Side-chain changes in a minibinder for an Enterococcus death-on-curing toxin

The target is a death-on-curing family toxin from an Enterococcus type II toxin-antitoxin system, possibly a single domain of it: MVEEYNYIDIEHAIKTHDMLLEKTGGLSGIKEKGLLDSSLYHIQNDVYYPTFEEKITHLMFSIAKNHAFMDGNKRTSISLGAYFLLINGYPSWIVSKFIIDMEDLILLLVEDILSKEQFGEFLALIISENPIPDKLQLLLINSLAELQKREKERN

The starting design is a 64-residue minibinder: MIEELEELLEEAAENLEEARRRYDNGEVPEEVVDKAERKVILALVKLIQGQFEEVEALRRYLRR

The site is mostly helical, and the binder meets it with two helices of its own. From the first, L9, E10 and A13 gather around the target's K23, while L16 and R20 meet its T24. The second covers more ground, running from the target's E103, I100 and I99, past S79, A82, Y83 and L86, to H12 and K15.

Every structure and every effect on binding here comes from computation, with nothing measured. Each trial makes a mutation in the binder and compares it with the running best, which at first is the starting design.

Trial 1 is D34S, and predicted binding stays about the same. The aspartate, on the second helix, only grazes the target's E103, and so does the serine. Removing a negative charge near a glutamate might seem useful, but this contact is probably too marginal to matter. D34 stays.

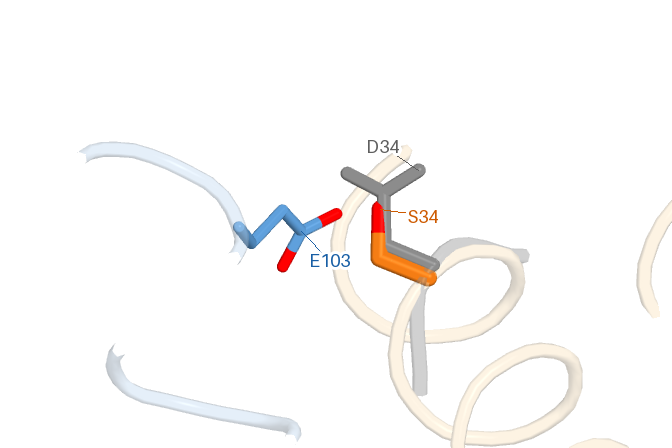
D34S beside the target's E103, with the old side chain in gray, the new one in orange and the target's residues in blue. Dashes in these pictures mark polar contacts in a single prediction; the text follows the consensus of the predictions, so the two can differ.

In trial 2, L42E is predicted to weaken binding sharply. The leucine sits in the middle of the second helix and rests against the target's S96 and I99. With glutamate there, no reliable bound arrangement emerges, so we have no new contacts to read. The likely problem is that a carboxylate must give up water to sit against an isoleucine, and gets little in return. We keep the leucine.

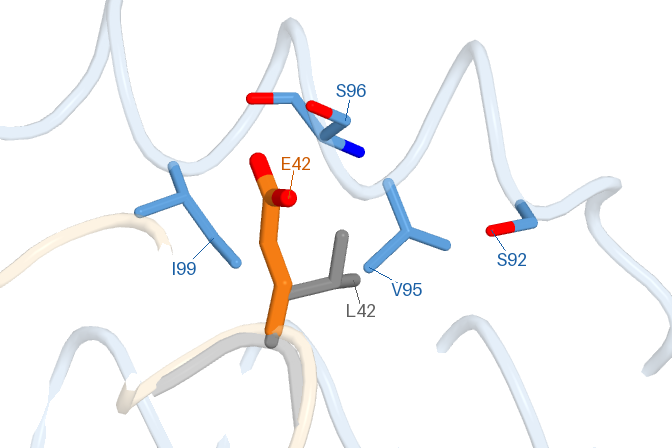
L42E, with the variant laid onto the earlier design's pose, near the target's S92, V95, S96 and I99.

Trial 3 tries L9V on the first helix, and the prediction is weaker binding. Both leucine and valine lie against the target's K23, whose long hydrocarbon stem offers a nonpolar surface, so the contacts alone don't explain the loss. Valine is shorter and less at home in a helix, and either could contribute. The running best is unchanged.

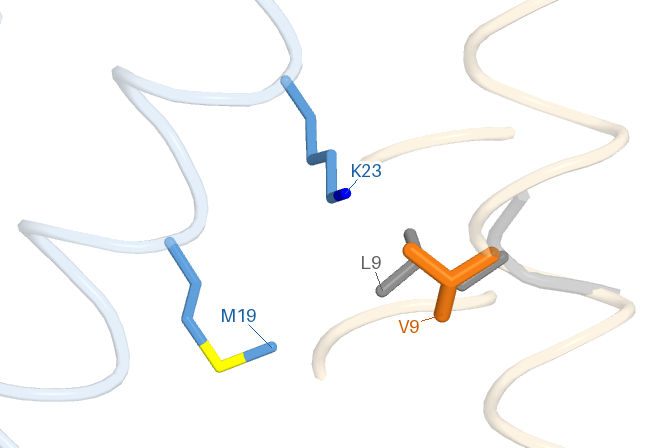
L9V with the target's M19 and K23.

Trial 4, Q49A, is predicted to strengthen binding. The glutamine, far along the second helix, touches the target's Y83, L86 and I87 and makes a hydrogen bond to the backbone of L86. Alanine keeps Y83 and L86 but gives up both I87 and the hydrogen bond, so the gain doesn't come from added contact at this position. Perhaps a small, helix-friendly residue settles against this nonpolar patch more easily than a long polar one. Q49A joins the running best.

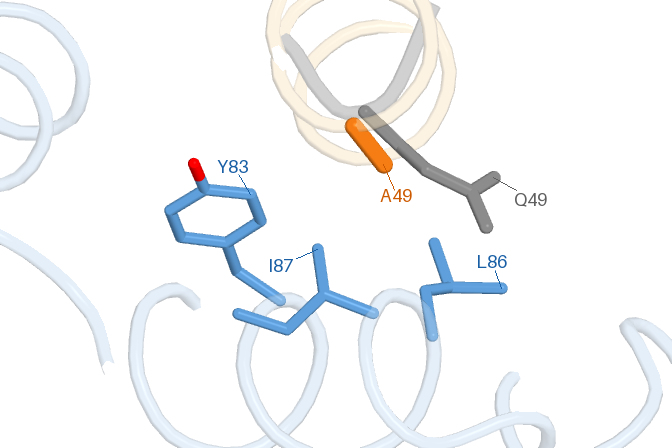
Q49A with the target's Y83, L86 and I87.

With L47M, in trial 5, the model sees essentially no change in binding. The leucine, on the second helix, just brushes the target's M19, whereas the more flexible methionine lies properly against it. The two nonpolar side chains suit each other, yet closer contact here earns nothing detectable, and L47 remains.

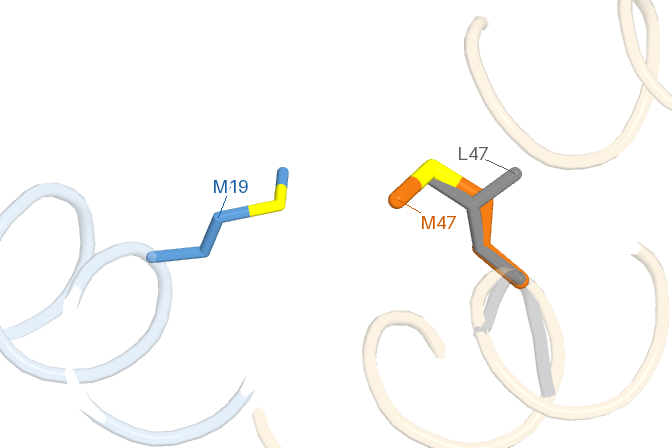
L47M next to the target's M19.

Trial 6 makes E10D and leaves predicted binding where it was. The glutamate on the first helix forms a salt bridge with the target's K23, and the aspartate forms one too. A lysine is presumably flexible enough to meet a partner that is one carbon shorter. The running best keeps E10.

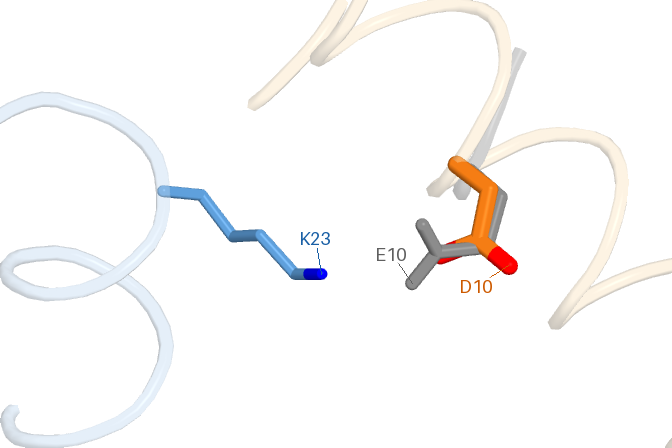
E10D and the target's K23.

In trial 7, E37Q is predicted neither to strengthen nor to weaken binding. This second-helix glutamate leans on the target's T24, and glutamine, nearly the same shape but uncharged, does likewise. In the starting design E37 also lies close to the like charge of the target's E103, but neutralizing it brings no evident benefit. The mutation is not carried forward.

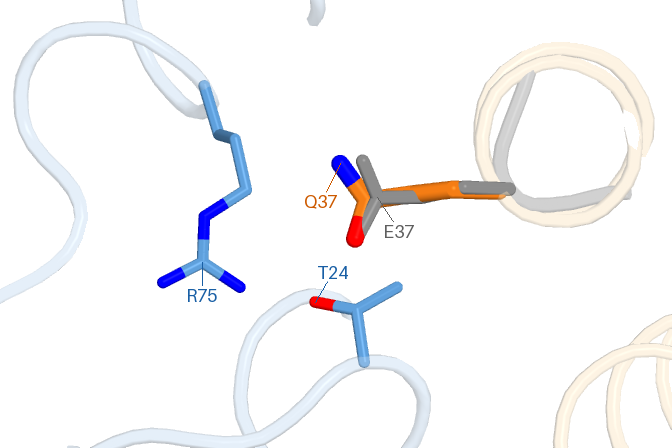
E37Q with the target's T24 and R75.

Trial 8 brings V45F, and a large drop in predicted binding. The valine is central to the second helix's binding face, enclosed by the target's S79, A82, Y83 and L86. With phenylalanine, the model cannot place the binder with any confidence. Both residues are hydrophobic, so size is the natural suspect: the ring probably doesn't fit, and holds the helix off the surface. V45 stays.

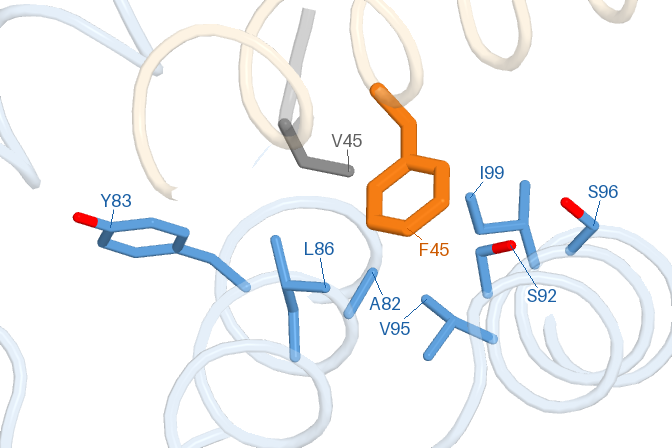
V45F among the target's A82, Y83, L86, S92, V95, S96 and I99.

Binding is predicted to weaken with R38M, in trial 9. The arginine, on the second helix, does two jobs, laying its stem along the target's I99 and I100 while its charged tip forms a salt bridge with E103. Methionine still touches the same residues but cannot make the bridge. A new salt bridge appears between the binder's E37 and the target's R75, and apparently does not compensate. This suggests that the charge at position 38 matters, and the arginine is retained.

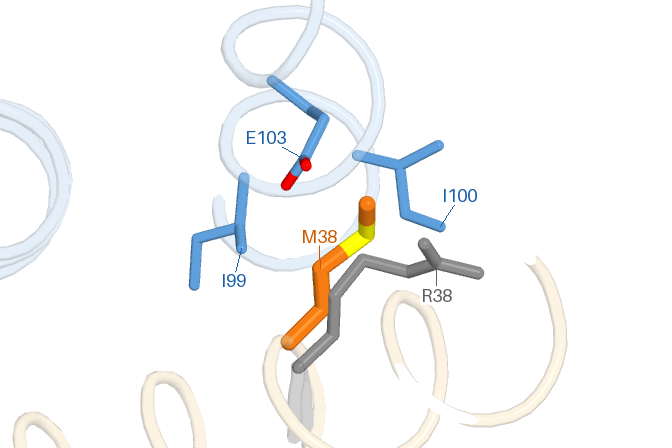
R38M with the target's I99, I100 and E103.

For F52W, trial 10, the prediction is stronger binding. In the running best, the phenylalanine lies just past A49, against the target's I87 and the loop residue N6. Tryptophan holds on to both and also reaches Y83. Its larger double ring plausibly spans more of this patch, adding aromatic contact where there is room for it. The running best now carries Q49A and F52W.

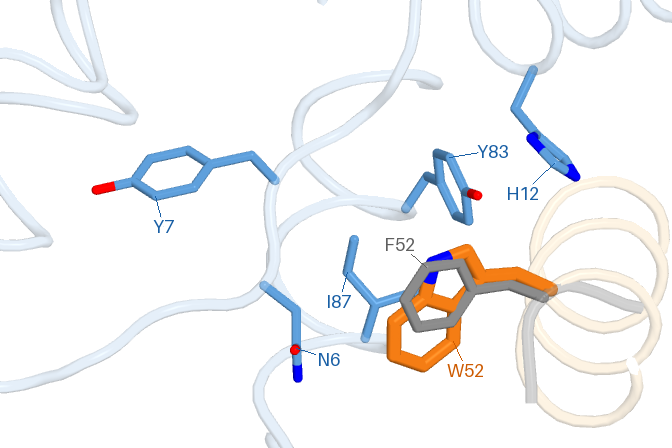
F52W with the target's N6, Y7, H12, Y83 and I87.

Trial 11 is K35R, with no appreciable effect on predicted binding. Neither the lysine nor the arginine at this second-helix position makes lasting contact with the target. One positive side chain replaces another away from the interface, and we keep K35.

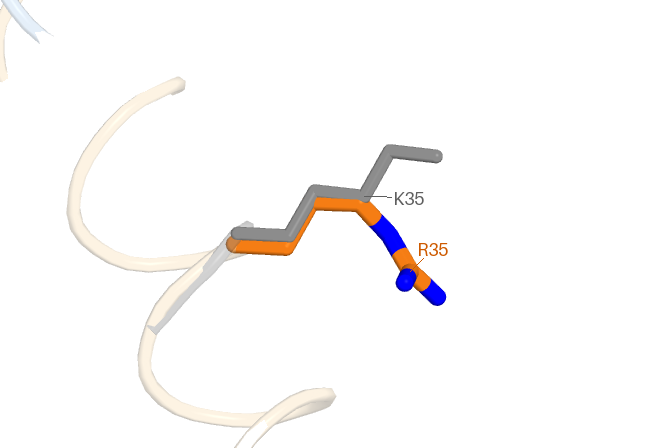
K35R, with no target residue close enough to be drawn.

Trial 12 returns to E37Q, now alongside W52, and predicted binding again holds level. Glutamine takes over the glutamate's contact with the target's T24, just as before. That contact seems indifferent to the charge, and E37 remains in place.

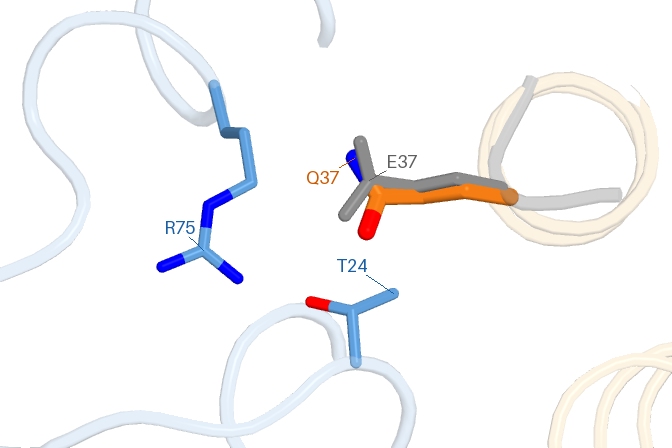
E37Q shown with the target's T24 and R75.

In trial 13, K46R makes little difference to predicted binding. The lysine, on the second helix, donates a hydrogen bond to the target's S92. Arginine loses that bond and only skims S92 and L86. A hydrogen bond like this may be worth little because water can satisfy both partners about as well. The lysine stays.

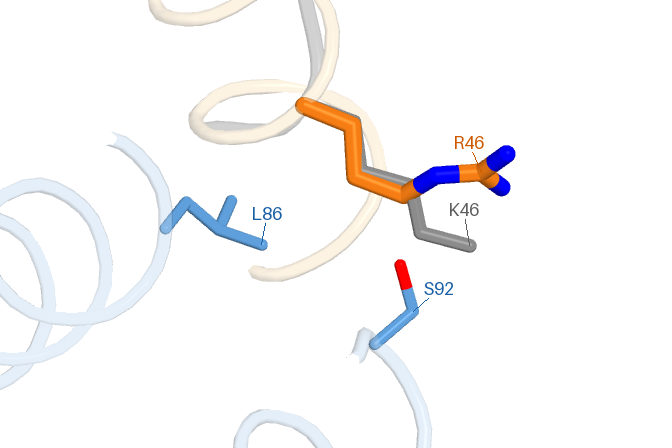
K46R near the target's L86 and S92.

Trial 14, V45A, comes out about even in predicted binding. Alanine still touches the target's A82 and Y83 but no longer reaches S79 or L86, and the binder's L42 loses its contact with S96. Alanine's preference for helices may offset the lost packing. Taken with V45F, this suggests a tight space that tolerates a smaller residue far better than a much larger one. With nothing gained, V45 is kept.

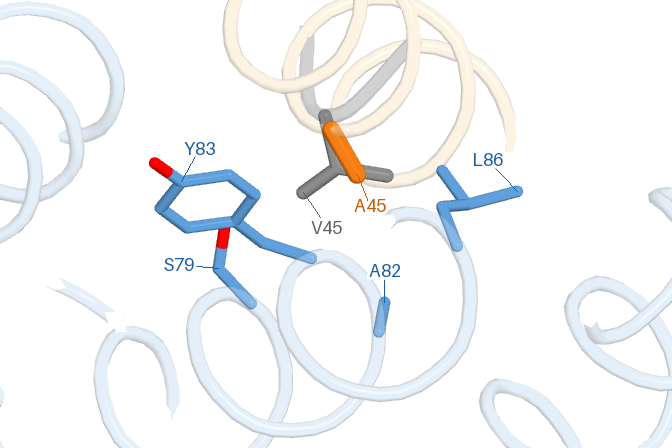
V45A with the target's S79, A82, Y83 and L86.

Predicted binding hardly moves with A13S, in trial 15. The alanine on the first helix sits against the target's K23, while the more polar serine only just reaches it. This small contact appears to contribute little, and the running best keeps A13.

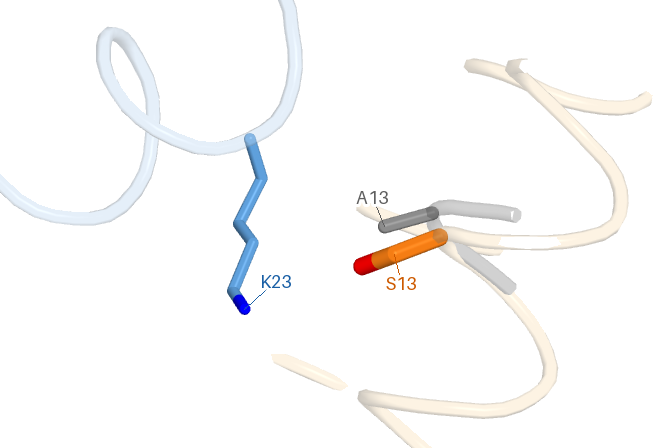
A13S beside the target's K23.

Trial 16 makes W52Y, which is predicted to weaken binding. Tyrosine touches the target's N6 and I87, as phenylalanine did, but loses the tryptophan's contact with Y83. Both single-ring residues miss Y83 and both fare worse than tryptophan, which supports the idea that the breadth of the ring is what helps. W52 stays.

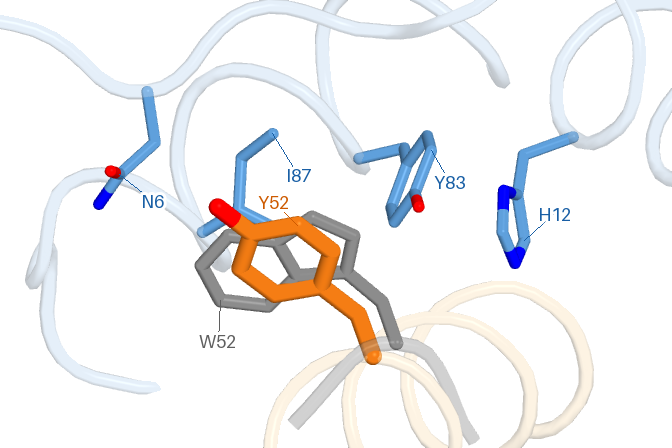
W52Y with the target's N6, H12, Y83 and I87.

The best design overall carries Q49A and F52W. It is predicted to bind much more strongly than the starting design, and its interface is modelled with confidence. Its sequence is: MIEELEELLEEAAENLEEARRRYDNGEVPEEVVDKAERKVILALVKLIAGQWEEVEALRRYLRR

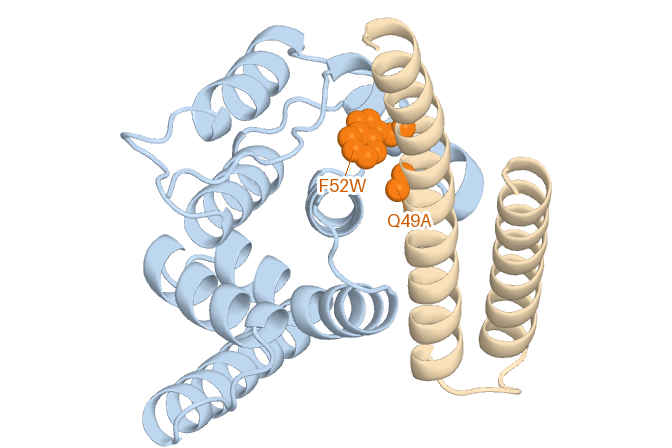
The whole final complex, with the target in pale blue, the binder in pale orange and the side chains that differ from the start as orange spheres.

So what does this target want from a binder? The predictions favor a helix with a largely nonpolar face, sized to the surface beneath it. On the binder, that means leucine at 42 against the target's S96 and I99, a small residue such as valine or alanine at 45, alanine at 49 against Y83 and L86, and tryptophan at 52 spanning N6, Y83 and I87. At the other end of that face they favor arginine at 38, which both covers I99 and I100 and pairs with E103. On the first helix, leucine at 9 is preferred to valine against the target's K23.

The binder's L16, R20, V40, I41, L44, I48 and Q51 also line the interface, but were not varied. Positions 10, 13, 34, 35, 37, 46 and 47 tolerate the modest changes tried, without a predicted gain. What the predictions warn against is a negative charge at 42, a bulky ring at 45, losing the positive charge at 38, and shrinking the side chain at 9 or 52.